The target is a DUF4440 domain-containing protein from Actinomycetes.

Target sequence: MLWGAVGASSSVRASHDDQWWPHPSRQGERRVTDRPDTQECQSDEDDVRLVEEIFADLESAFAEHDAAKFDERFTADVVFTAVNGARFFGWEKIHAYHSERLTGHAGGINTWYEIERITFPAPDVAVVFFRQPIVVSEHKRANVGTWVLVKRDGQWWISAGQNTGVAVAE

Starting minibinder sequence: SIADTIDRAIDYVARAPDAGSPDSKEIITLARRLKDGDIGNPEKTRLIILLGKFKEVNDVDIPEINQVADYALQRVPVL

In silico complex, binder last:
Amino acid sequence: MLWGAVGASSSVRASHDDQWWPHPSRQGERRVTDRPDTQECQSDEDDVRLVEEIFADLESAFAEHDAAKFDERFTADVVFTAVNGARFFGWEKIHAYHSERLTGHAGGINTWYEIERITFPAPDVAVVFFRQPIVVSEHKRANVGTWVLVKRDGQWWISAGQNTGVAVAE
Amino acid sequence: SIADTIDRAIDYVARAPDAGSPDSKEIITLARRLKDGDIGNPEKTRLIILLGKFKEVNDVDIPEINQVADYALQRVPVL
């Protein structure tokens, strides 16, 4: 247990029979002294463009109220967490949710994606950070999102995502 | 409180020159449902649109009406 190194560790064998003495070689190993970057692979202009196209297609699908188009690039085992904390495990669950929302409830809502950053922790893994403005009449709010995409056979897929509502301070 | 703000917005709508219009009646109905927590997402969006139209038709900028619209918008989940 990491916090047990400072003393009153919770252990079923907390009696003093077993004296715990830190080994000299172990003390330096537990401290972080050099934080790496994400080790981003050199961004490939094609991969950045392909990921951006997925988000452009999401915008078009929303504007068209087309849940099949919206969900086309979600993986079979996607896990998605909506701003209200509802969590959807698998494509069928998220597709049912999106079908209800887009077919009957999207009218009058204008929304789009503003990609703030794409990182590539591995050549076949992208993490997309975006702001998503939401406008109804002259009233505005936003979500922000962090989504994980994976590349399979030259195609990027949305594998996980979470949106968070941005509080409006007025 | 938001409930007080909604009540004041309703009062403004009920006293405006277009009071009694179909849109004004719908605003009051939807705003009461918003206050009571008995309002669906399409109705929240509809209310926001109607409040915008109310401000345009009556040429007003009333803080309570803006606050009600913002409150409703924060409660419309968007995917």

Every structure here is a prediction, and every binding outcome is inferred from those structures rather than measured.

The first variant carries G52S, in helix 3 of the binder, and is predicted to improve binding. Gly52 only grazes the target's Ser137 and Glu138, whereas serine hydrogen-bonds to Glu138. A small hydroxyl group seems well suited to this polar loop, and the variant becomes the baseline.

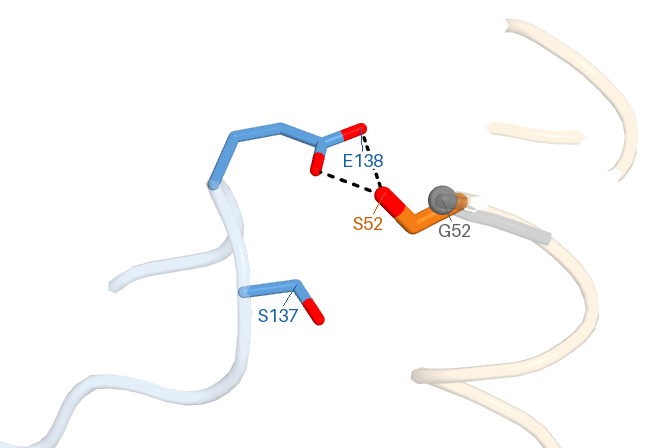
G52S beside target Ser137 and Glu138, with the old residue in gray, the new side chain in orange and target residues in blue. Throughout, dashed lines are the polar contacts of just the one model drawn; the discussion ignores those that don't recur across predictions.

Combining P42I in helix 3 with L73V in helix 4 gives a variant that ranks lower, so the baseline stays. Ile42 keeps proline's contact with target His105, adding Ala106 and a backbone hydrogen bond to Gly104. Val73 retains the backbone bond to target Arg141 but stops packing against it and Lys140, although binder Gln74 now meets Arg141. Leucine's lost reach may outweigh the gains, but neither mutation is tested alone.

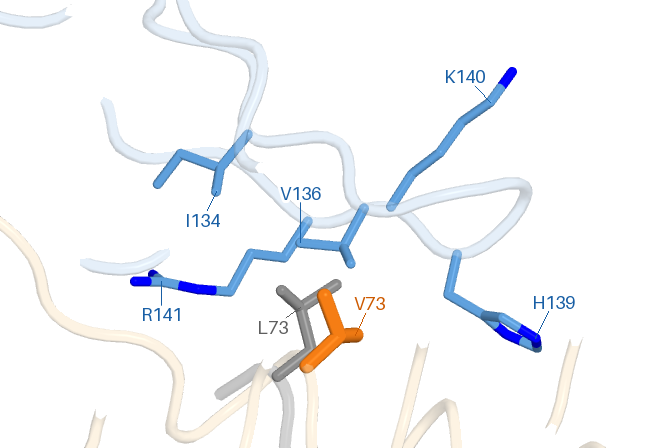
L73V among target Ile134, Val136, His139, Lys140 and Arg141.

For I49L with A69E, the predicted effect is strongly negative. In the baseline, Ile49 brushes target Val136 and Ser137, while Ala69 in helix 4 rests against target His139. The variant cannot be placed reliably on the target, so there are no new contacts to examine. Glutamate may crowd His139, though that is only an inference.

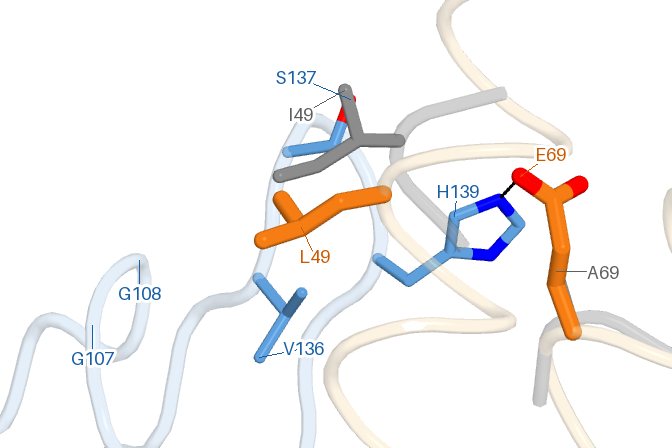
I49L and A69E with target Gly107, Gly108, Val136, Ser137 and His139.

T45I together with A69T ranks far lower than the baseline. Thr45, in helix 3, ordinarily lies against target Gly108 and Val136, but this variant has no dependable binding arrangement. Both replacements of Ala69 accompany this result, suggesting little room beside target His139, although each comes with a second mutation.

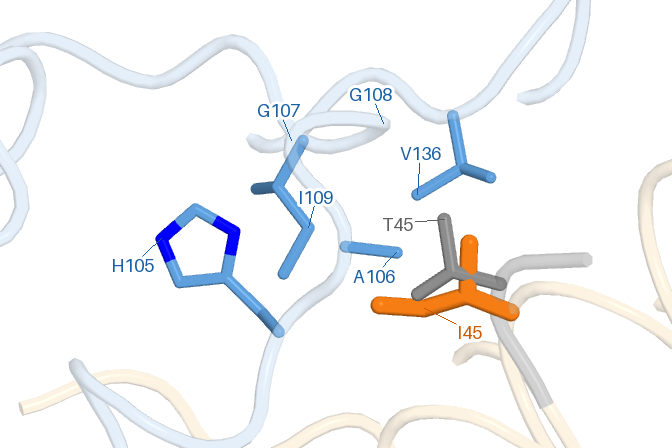
T45I near the target's His105 to Ile109 stretch and Val136.

The pair D70T and L73H, both in helix 4, is predicted to impair binding severely. Thr70 loses aspartate's hydrogen bond to target His139, and binder Lys55 loses its bond to the same residue. His73 keeps leucine's contacts and adds hydrogen bonds to the target backbone at Ile134 and His139. These apparently cannot make up for the disrupted polar network.

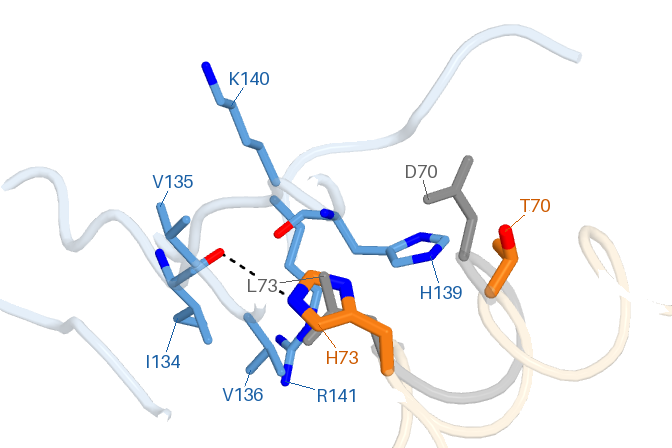
L73H and D70T facing target Ile134 to Val136 and His139 to Arg141.

On its own, T45Y is far inferior by the score. Tyrosine meets target Ile109 in place of Gly108 and Val136, and binder Pro42 loses contact with target His105. The large ring probably does not fit where threonine sits and displaces this part of helix 3.

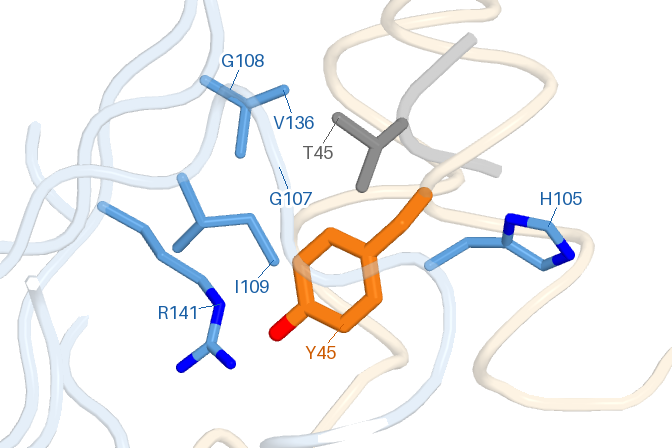
T45Y with target His105, Gly107, Gly108, Ile109, Val136 and Arg141.

Introducing D70E and L73D is predicted to be highly deleterious, and the complex can no longer be modelled with confidence. Aspartate puts a charge where Leu73 offers a nonpolar surface to target Val136 and the His139 to Arg141 strand. The longer Glu70 might also miss the hydrogen bond to His139. Either could contribute.

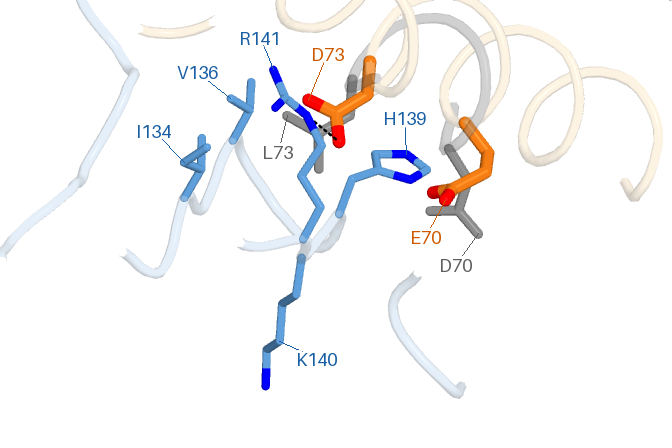
L73D and D70E alongside target Ile134, Val136, His139, Lys140 and Arg141.

With I49L and K55R, both in helix 3, the predicted effect is negative. Leu49 sits more fully against target Val136, and binder Ser52 gains a hydrogen bond to target Ser137. Arg55 preserves the salt bridge to target Glu138 but not lysine's bond to His139. Binder Pro42 and Thr45 also part from target His105 and Val136, respectively, so the cost may be spread along the helix.

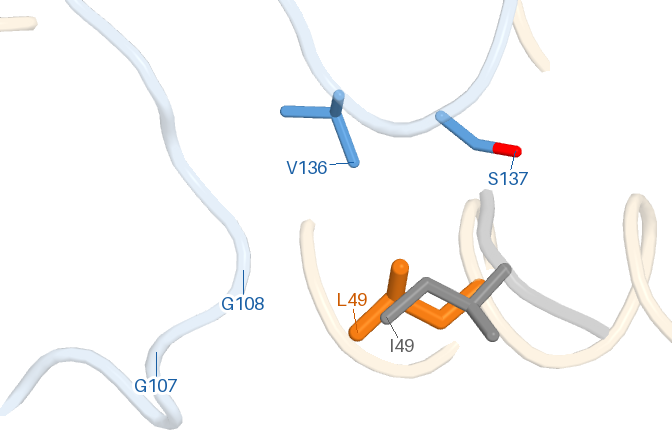
I49L next to target Gly107, Gly108, Val136 and Ser137.

The single mutation I48T, in helix 3, ranks lower. Both side chains touch target Val136 and His139, so the contacts alone do not explain the result. Threonine is smaller and more polar, and may cover that surface less well. The baseline still carries only G52S.

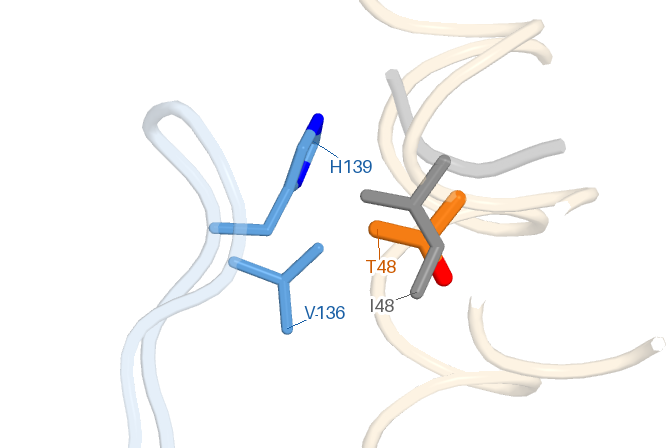
I48T against target Val136 and His139.

P42A paired with P77Q is predicted to be beneficial, and both mutations enter the baseline. Ala42 gives up the packing against target His105 and merely skims Gly104. In the binder's terminal loop, Gln77 trades proline's contact with target Arg101 for a hydrogen bond to Tyr97. That bond may help, as may the backbone freedom gained by removing prolines, but the effects cannot be separated.

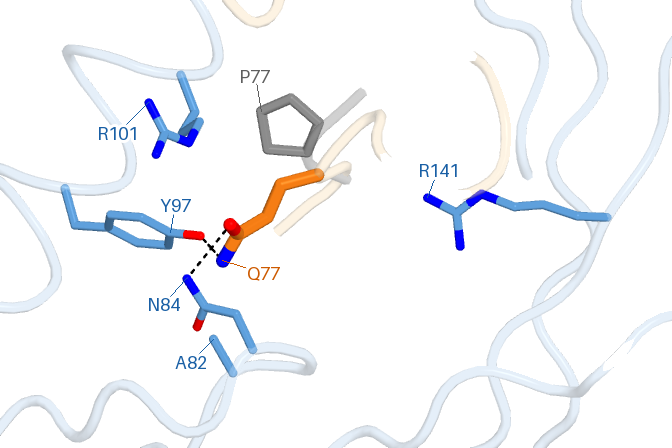
P77Q amid target Ala82, Asn84, Tyr97, Arg101 and Arg141.

A variant bearing A42Q and K55M is inferior by the score. Gln42 lies against target Gly104 and His105, with a backbone hydrogen bond to the latter. Met55, however, has no consistent partner, whereas lysine engages target Glu138 and His139. Losing that charged amine plausibly costs more than glutamine recovers.

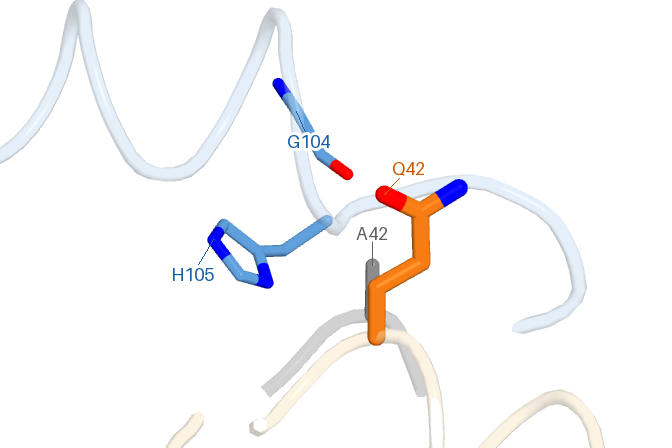
A42Q beside target Gly104 and His105.

Making Q77V and L79R in the terminal loop is predicted to impair binding greatly. Val77 contacts target Tyr97 and Arg101, but its side chain cannot hydrogen-bond. Leu79 nestles among target Phe62, Phe70, His98, Arg101 and Leu102, with a backbone bond to Asn163. Of these partners Arg79 keeps only Phe70 and His98, reaching instead to Phe80, Trp147 and Tyr113. A long cation may suit this largely aromatic pocket poorly, though the change at 77 could also matter.

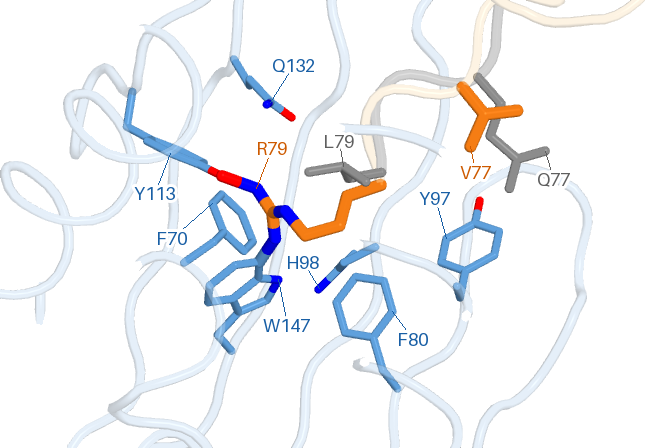
L79R and Q77V with target Phe70, Phe80, Tyr97, His98, Tyr113, Gln132 and Trp147.

I49S plus Q77M ranks lower than the baseline. Ser49 stays in light contact with target Val136 and Ser137 but no longer reaches Gly107 or Gly108. Met77 exchanges the hydrogen bond to target Tyr97 for packing against Val83, Asn84 and Arg101. This is consistent with a preference for glutamine at 77, without isolating it.

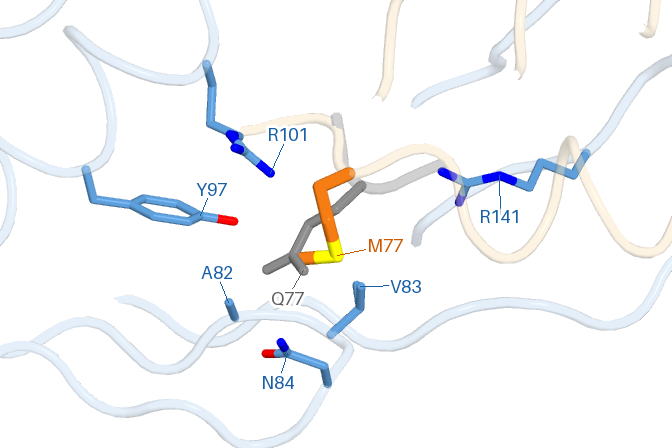
Q77M near target Ala82, Val83, Asn84, Tyr97, Arg101 and Arg141.

The loop mutation V76D has a negative predicted effect. The residue's backbone hydrogen bond moves from target Arg141 to Arg101, binder Gln77 loses target Tyr97, and binder Asn66 leaves target His139. Introducing a charge appears to rearrange the loop, and new contacts from binder Thr45, Asp70 and Arg75 seem not to compensate.

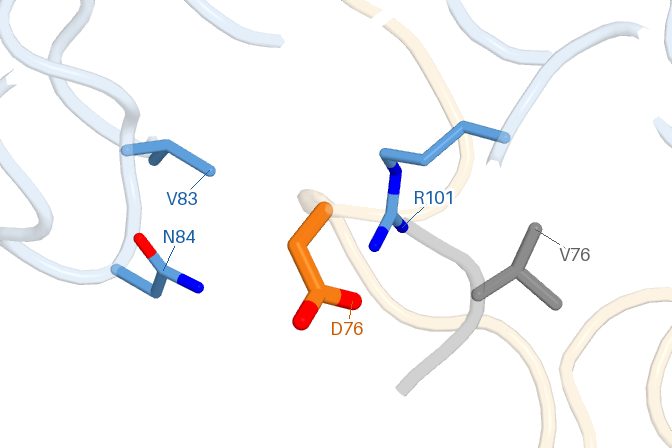
V76D with target Val83, Asn84 and Arg101, the old binder overlaid on the new pose.

T45V combined with L79E is superior by the score, and both are kept. Val45, similar in size to threonine, touches target Gly108 and Ile109 instead of Ile109 and Val136. Glu79 leaves target Phe62 and Phe70 for Phe80, Ala82 and Val83. It hydrogen-bonds to Asn163 and the Val83 backbone, while its own backbone bonds to His98 and Arg101. This polar network may repay the lost hydrophobic packing, although valine could share the credit.

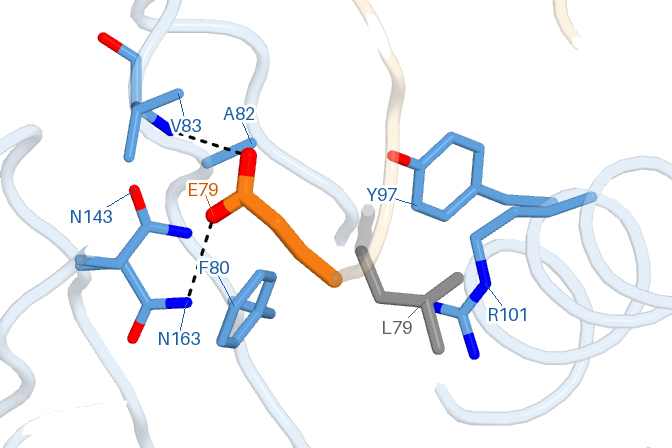
L79E among target Phe80, Ala82, Val83, Tyr97, Arg101, Asn143 and Asn163.

The best design overall carries P42A, T45V, G52S, P77Q and L79E. It ranks far higher than the start, and its interface is predicted with confidence.

Final sequence: SIADTIDRAIDYVARAPDAGSPDSKEIITLARRLKDGDIGNAEKVRLIILLSKFKEVNDVDIPEINQVADYALQRVQVE

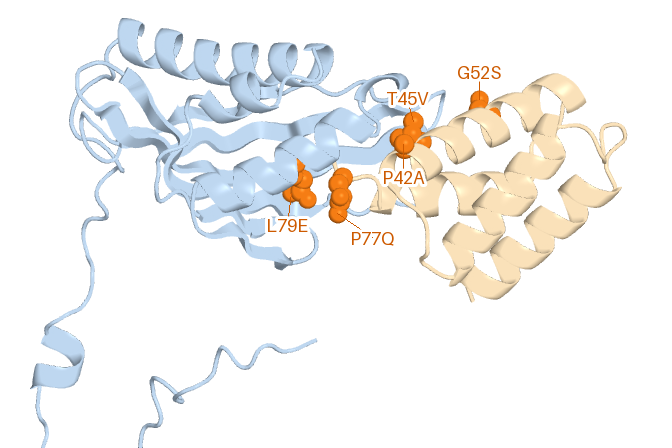
The final complex, with the target pale blue, the binder pale orange and side chains that differ from the start as orange spheres.

The predictions favor a binder that surrounds the target's Val136 to Arg141 segment. Binder Ile48 and Leu73 supply nonpolar bulk, Ala69 stays small, and Ser52, Lys55 and Asp70 provide polar partners for target Glu138 and His139. Among the improvements, only serine at 52 is demonstrated alone. Position 45 appears to want a compact side chain, while extra contacts at 42 bring no evident reward.

In the binder's terminal loop, the favored combination is valine at 76 and 78, near target Ile109, with glutamine at 77 and a hydrogen-bonding glutamate at 79. Gln77 ends up against target Arg101, so its earlier bond to Tyr97 seems dispensable. The predictions argue directly against tyrosine at 45, threonine at 48 and aspartate at 76. On the weaker evidence of paired mutations, they also discourage enlarging Ala69, replacing Lys55, Asp70 or Leu73, and placing arginine at 79.